Engineer: The target is an archease domain-containing protein. The site spans a helical stretch and neighboring strands, and the binder is an antibody Fv, numbered sequentially along each chain.

Target: MKYKVIDVAGDVGIRAEGASLEECFINSAFGLYSLITDLAQIEPAEEIEIIINEDNLENMLVSFLNELIFQFDTYGFLGKAISIEIKDNYLTARIKGEKFNPEKHERKLLVKAATYHNLVLKQEDSFWIAEIIFDI

Starting antibody: VH: QVQLVQSGAEVKKPGASVKVSCKASGYTFTDFVIHWVRQAPGQGLEWVGWIKPNNGTTFYAQKFRGRVTMTRDTSISTAYMELSRLRSDDTAVYYCARGPDTLSPHSFAYWGRGTLVTVSS VL: QAVLTQPPSVSGAPGQRVTISCTGSSSNNVLIAYVHWYQQLPGTAPKLLIYGSNKRPSGVPDRFSGSKSGTSASLAITGLQAEDEADYYCQSYITKTRAEVFGGGTQLTVL

Backbone model:
């Protein structure tokens, strides 16, 4: 298991890990989607591409997760299969998924934003760790 | 089949306002964002903004903030775009458009036929 | 100025191949996300021609194709026909501004 839901002083968040920075970001995205719906019900039908330009990795992670929240809130997009390349100040993500369908997908939490509150993004020995608190 | 039927042409004087309508049919109106795109005579396409019909949330291109208001009436499946303090360079065909169901969420698969708004002194 | 730059015009003879470029402006520092292409015949609404940079909606002939590399995208039309004479627009989403943007358009003339 590369992500889990966490409770930090009553706030809802996730902890994600990865053998690489990109894998850690991917697992952070799965953690976010797991708060929104049941991941098993998402089909990788259509693909979007997201490009994030930020001056540090913490901003990049928060911006990336907030863009995923925006895509869901606006267009109903739920991601299933994610690939990420991080180079210089750019994150390029290709995400296969589908539009939220209330006949198919469970509605769990309303996630309003990823926040900087108690944000963790660090490398430990052989893997990366992220902890993100969400505004519900 | 998805259809977006727009209101007829309008002629306005500078300083007036115009409200264009876009009636949707063939799908669940509240499930899809409605975009507005305009095209001045002999010019290219220009995105104005969008409205989410389910809750009325809007987002406008920077150029139009303060002059555009998008609304909807879910009881008649109709979206509206109102542009105020009209200038001659607001003369354009105004289109409503909907994204696809199963395609990229940022593409515009369905378009109204357009509403010509002419602003002349 | 347009965030996405297209040549103002291109031309080709029937049966030939033409390409239309769509390039992100350096002033926006935009890597181009997926690019969509629209065909607009005179007096009509735009029609979605290519989505996700390289995919065709049902009913679009396979002589239309799209590709993308970095900050640039290309629409290719092979076997050029008289009815292909139209304006062509690229369009993409800009994450930083959350805006949908169109290129300036390209007028294709069939000689």
């Amino acid at each position: 298991m590369k992500y889990k839901v966490i409770d930090v002083a009553g706030d809802v968040g996730i902890r994600a890990e990865g053998a690489s920075l990109e894998e850690c970001f991917i697992n952070s995205a799965f953690g976010l989607y797991s708060l929104i719906t049941d991941l098993a019900q998402i089909e990788p039908a259509e693909e979007i591409e997201i490009i994030i330009n930020e001056d540090n990795l913490e901003n990049m992670l928060v911006s990336f997760l907030n863009e995923l929240i925006f895509q869901f809130d606006t267009y109903g997009f739920l991601g299933k299969a994610i690939s990420i390349e991080i180079k210089d100040n750019y994150l390029t993500a290709r995400i296969k998924g589908e539009k939220f369908n209330p006949e198919k997908h469970e509605r769990k939490l309303l996630v309003k934003a990823a926040t900087y509150h108690n944000l963790v993004l660090k490398q430990e020995d052989s893997f990366w760790i992220a902890e993100i608190i969400f505004d519900i | 089949q998805v259809q977006l039927v727009q209101s007829g042409a309008e002629v306005k004087k500078p300083g007036a306002s115009v409200k264009v309508s876009c009636k949707a049919s063939g799908y669940t109106f509240t499930d899809f964002v409605i975009h507005w795109v305009r095209q001045a005579p002999g010019q290219g396409l220009e995105w104005v903004g969008w409205i989410k019909p389910n809750n009325g949330t809007t987002f406008y291109a920077q150029k139009f903030r303060g002059r555009v208001t998008m609304t909807r009436d879910t009881s008649i499946s109709t979206a509206y775009m109102e542009l105020s303090r009209l200038r001659s360079d607001d003369t354009a065909v105004y289109y409503c458009a909907r994204g696809p169901d199963t395609l990229s969420p940022h593409s515009f698969a369905y378009w109204g036929r357009g509403t010509l708004v002419t602003v002349s002194s | 100025q347009a965030v996405l730059t297209q040549p103002p015009s291109v031309s080709g003879a029937p049966g030939q191949r033409v390409t239309i470029s769509c390039t992100g402006s350096s002033s926006n520092n935009v890597l181009i996300a997926y690019v969509h292409w629209y065909q607009q015949l005179p007096g009509t609404a735009p029609k979605l021609l290519i989505y996700g940079s390289n995919k065709r909606p049902s009913g679009v002939p396979d002589r239309f194709s799209g590709s993308k590399s970095g900050t640039s995208a290309s629409l290719a039309i092979t076997g050029l026909q008289a009815e292909d004479e139209a304006d062509y627009y690229c369009q993409s989403y800009i994450t930083k501004t959350r805006a949908e943007v169109f290129g300036g358009g390209t007028q294709l003339t069939v000689l």

How do they meet?

Analyst: All structures and outcomes here are predictions about the interface, with no experimental support. Heavy-chain V33, W50 and H106 gather around the target's helical F70, Q71, T74 and Y75. Light-chain Y93 and R98 reach target E67, while light-chain Y34 lies along the target strand at E47 to E49. This is our first template, the best design so far.

Engineer: What happens with heavy-chain V33T and light-chain K55N?

Analyst: The variant ranks far lower. Valine rests against target T74 and Y75, whereas threonine only grazes T74. Light-chain 55 loses its faint contact with target E46. A polar side chain may suit the Y75 patch poorly, but the mutations aren't separated.

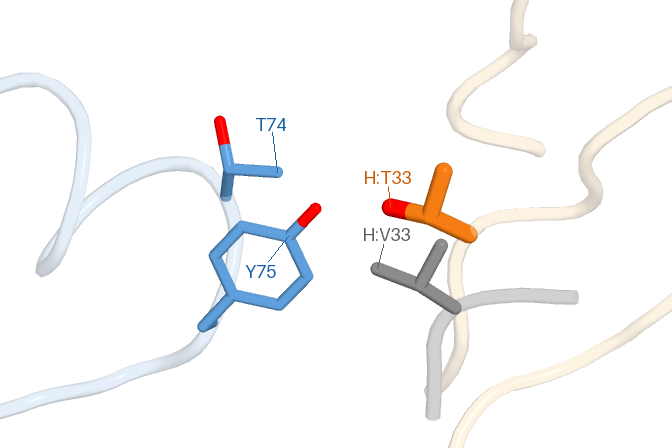
Heavy-chain V33T beside target T74 and Y75, with the old side chain gray, the new one orange and target residues blue. Throughout, dashed lines are the polar contacts of just the one model drawn; the discussion ignores those that don't recur across predictions.

Engineer: And light-chain Y34H with R98L?

Analyst: Computed binding goes down sharply. In the template, Y34 hydrogen-bonds to target E47, while R98 forms a salt bridge with target E67, hydrogen-bonds to the N66 backbone and leans on F70. The variant has no reliable placement, so its contacts are unknown.

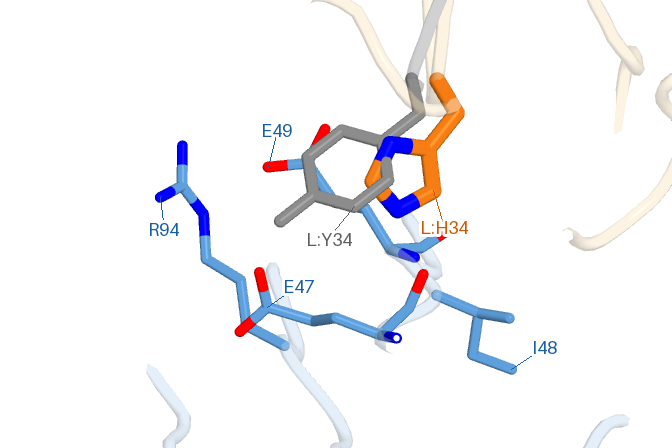
Light-chain Y34H, overlaid on the template's pose, with target E47, I48, E49 and R94.

Engineer: What about light-chain L31F with Y34F?

Analyst: Predicted binding is much weaker, with no dependable pose. L31 fits against target I51 and Y90, where a ring could be too bulky. Y34F removes the hydroxyl that bonds to target E47. This pair alone can't tell us which matters.

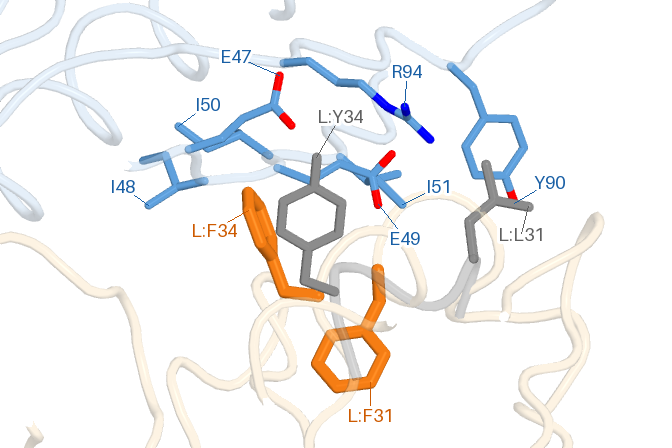
Light-chain L31F and Y34F, overlaid on the template's pose, with target E47 to I51, Y90 and R94.

Engineer: How does light-chain R98K do alone?

Analyst: It ranks far lower, and its placement is uncertain. Lysine keeps the positive charge, so charge alone seems insufficient. Arginine's longer reach and flat guanidinium group probably let it engage target N66, E67 and F70 together.

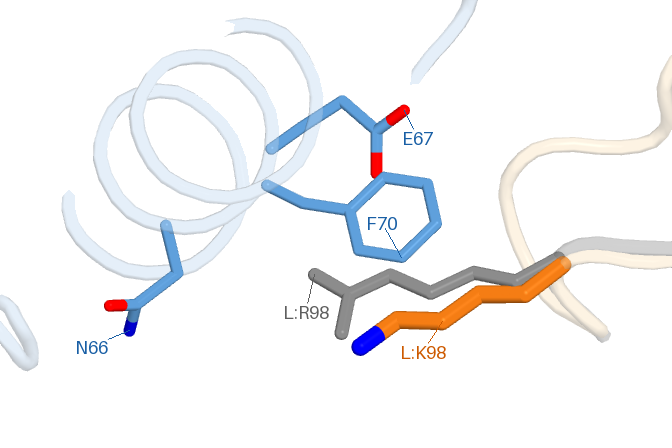
Light-chain R98K, overlaid on the template's pose, with target N66, E67 and F70.

Engineer: And light-chain R98M?

Analyst: The modelled interaction gets much weaker, leaving no trustworthy pose. Methionine could in principle cover target F70, but it offers neither a charge for E67 nor a hydrogen-bond donor for the N66 backbone.

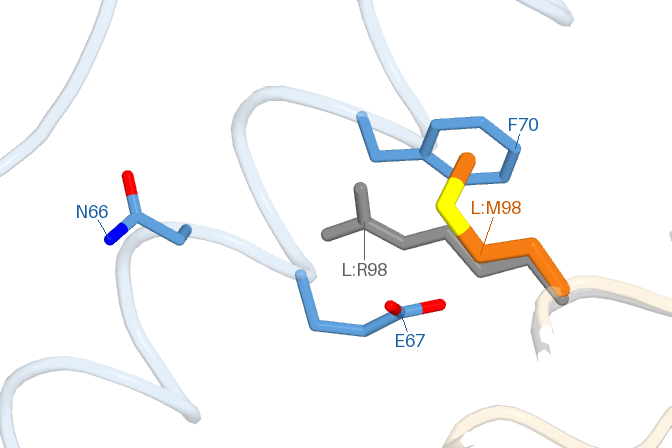
Light-chain R98M, overlaid on the template's pose, with target N66, E67 and F70.

Engineer: Take heavy-chain T102A with light-chain R98I.

Analyst: Computed binding goes far down, and the complex is poorly defined. Alanine shortens a side chain that touches target E46, and isoleucine cannot pair with target E67. Given the single mutations, losing arginine could be explanation enough.

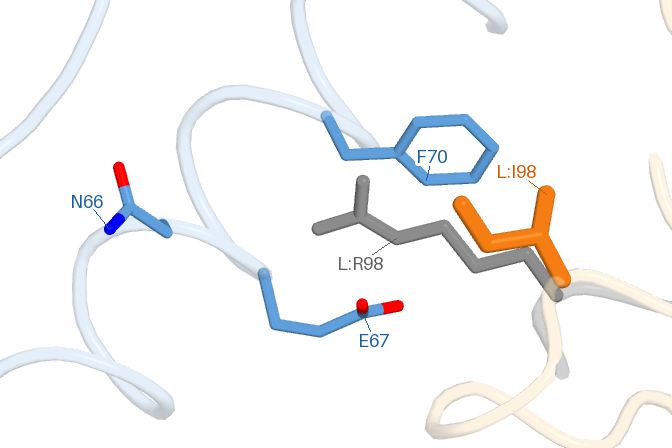
Light-chain R98I, overlaid on the template's pose, with target N66, E67 and F70.

Engineer: What does light-chain Y93R do?

Analyst: It ranks far lower, without a credible pose. Tyrosine hydrogen-bonds to target E67 and lies against both E67 and F70. Arginine might complement the glutamate's charge, but the spot appears to prefer the ring and its hydroxyl.

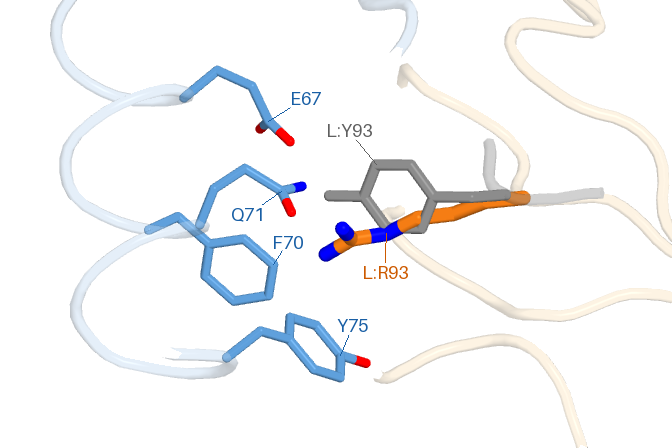
Light-chain Y93R, overlaid on the template's pose, with target E67, F70, Q71 and Y75.

Engineer: And heavy-chain F32Q?

Analyst: Predicted binding is stronger, and this becomes the template. Both residues only brush target K99, so direct contacts don't explain the gain. Elsewhere, heavy-chain S104 settles against target Y75 as heavy-chain P105 leaves I48 and Y75, suggesting an indirect effect through CDR-H3.

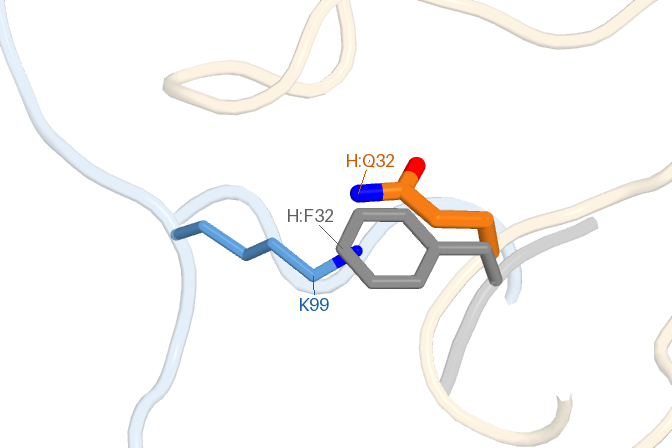
Heavy-chain F32Q beside target K99.

Engineer: What about light-chain L31Y with R98I?

Analyst: Against the new template, it ranks far lower and can't be placed reliably. Tyrosine adds bulk where leucine meets target Y90, but losing arginine's links to target N66, E67 and F70 could account for the drop by itself.

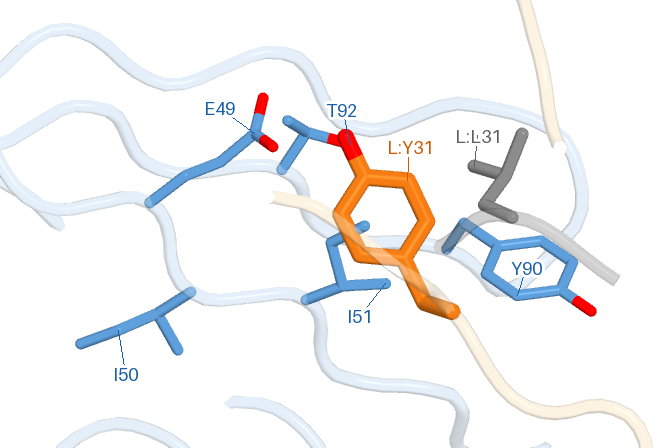
Light-chain L31Y, overlaid on the template's pose, with target E49 to I51, Y90 and T92.

Engineer: How does heavy-chain V33Q fare?

Analyst: The modelled interaction gets much weaker. Glutamine keeps valine's contact with target Y75 but loses T74, and new hydrogen bonds elsewhere don't compensate. Together with the threonine variant, this suggests a preference for a compact, nonpolar side chain.

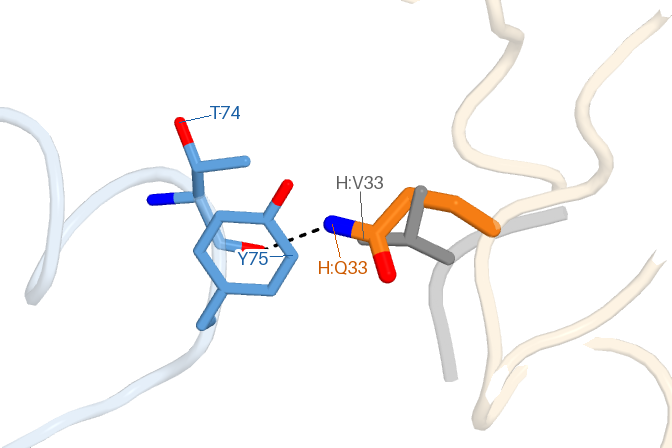
Heavy-chain V33Q beside target T74 and Y75.

Engineer: And heavy-chain H35I with L103N?

Analyst: Computed binding goes down steeply, with no clear pose. In this template, H35 only skims target Y75, while L103 rests on target E46 and F77. Position 35 often supports antibody loops and chain pairing, so the cost may be structural, though either mutation could be responsible.

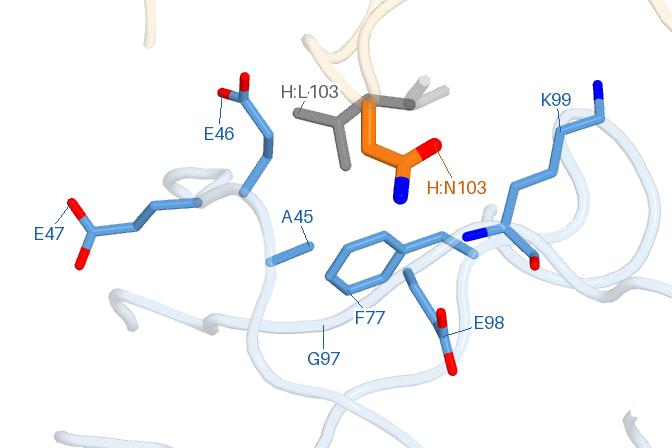
Heavy-chain L103N, overlaid on the template's pose, with target residues including E46, E47, F77 and K99.

Engineer: Take heavy-chain V33W with light-chain R98Q.

Analyst: It ranks far lower, and the arrangement is unresolved. Tryptophan may crowd target T74 and Y75 where valine fits, and glutamine cannot form the salt bridge to target E67. Both positions are also sensitive to single mutations.

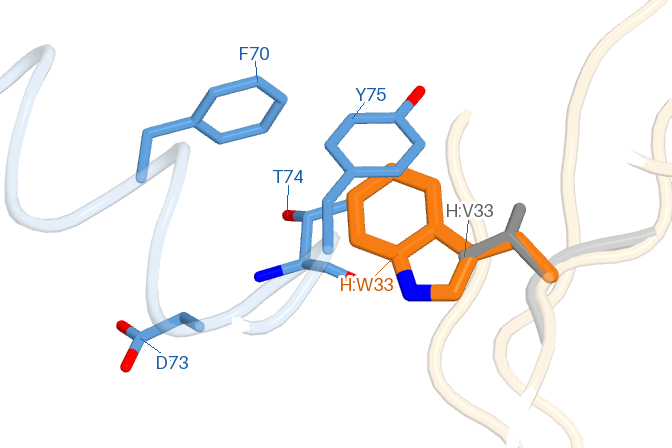
Heavy-chain V33W, overlaid on the template's pose, with target F70, D73, T74 and Y75.

Engineer: What about heavy-chain L103G with light-chain Y34F?

Analyst: Computed binding goes up, and both join F32Q in the template. Glycine gives up leucine's packing on target E46 and F77, keeping just a trace of contact with E46. Phenylalanine loses the hydrogen bond to target E47, but still lies along E47 to E49, keeps the backbone hydrogen bond to E49 and adds contact with R94. Heavy-chain P105 returns to target I48 and Y75, and light-chain A33 meets target E49.

Glycine may let CDR-H3 settle differently, but neither mutation earns the credit alone. The hydroxyl looks dispensable here, which casts suspicion on light-chain L31F in the earlier pairing.

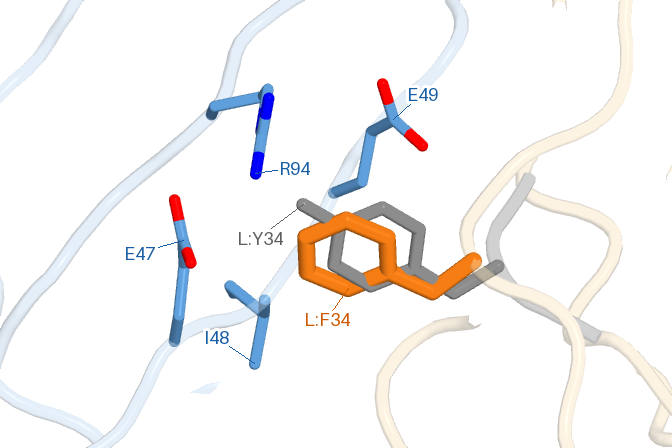
Light-chain Y34F beside target E47, I48, E49 and R94.

Engineer: And heavy-chain D31W?

Analyst: Predicted binding is about the same, so the template stays. Either residue hydrogen-bonds to target K99 through its own backbone, which probably explains why such a different side chain is tolerated.

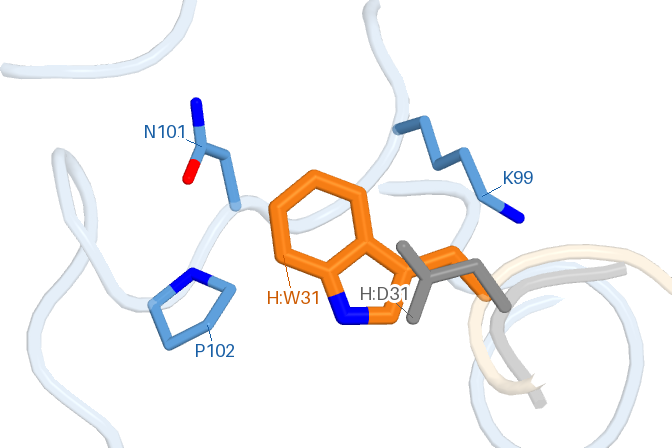
Heavy-chain D31W beside target K99, N101 and P102.

Engineer: What does heavy-chain W50S do?

Analyst: It ranks lower. Tryptophan covers target F70 and T74, while serine makes no lasting contact. Heavy-chain F59 picks up contact with F70, apparently without replacing the broad indole surface.

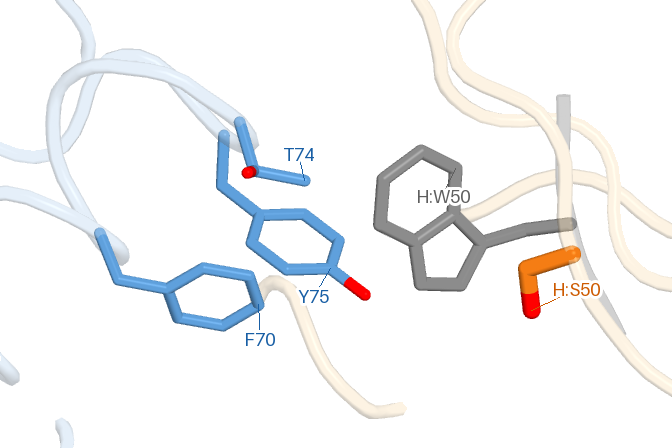
Heavy-chain W50S beside target F70, T74 and Y75.

Engineer: Which design ranks highest overall?

Analyst: The one carrying heavy-chain F32Q and L103G with light-chain Y34F. It ranks far higher than the start, and its interface is confidently predicted.

Its sequence: VH: QVQLVQSGAEVKKPGASVKVSCKASGYTFTDQVIHWVRQAPGQGLEWVGWIKPNNGTTFYAQKFRGRVTMTRDTSISTAYMELSRLRSDDTAVYYCARGPDTGSPHSFAYWGRGTLVTVSS VL: QAVLTQPPSVSGAPGQRVTISCTGSSSNNVLIAFVHWYQQLPGTAPKLLIYGSNKRPSGVPDRFSGSKSGTSASLAITGLQAEDEADYYCQSYITKTRAEVFGGGTQLTVL

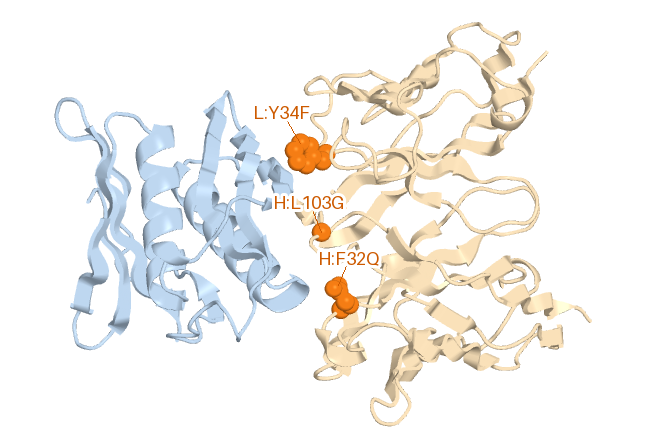
The whole final complex, with the target pale blue, the binder pale orange and side chains that differ from the start as orange spheres.

Engineer: So what does this target want from a binder?

Analyst: Around target E67 and F70, the predictions favor arginine at light-chain 98 and tyrosine at light-chain 93, each combining polar bonding with packing. Over target F70, T74 and Y75, they favor compact, nonpolar heavy-chain V33 beside the large aromatic heavy-chain W50. Along the target strands, the best design uses leucine at light-chain 31 and phenylalanine at light-chain 34, with light-chain K55 and K68 pairing with target E47 and E49. Glutamine is favored at heavy-chain 32, and glycine at heavy-chain 103 in combination with light-chain F34.

They argue against replacing light-chain R98, even with lysine, putting arginine at light-chain 93, making heavy-chain 33 polar or bulky, or shrinking heavy-chain W50 to serine. Aromatics at light-chain 31 also look unfavorable, though that evidence comes only from paired mutations.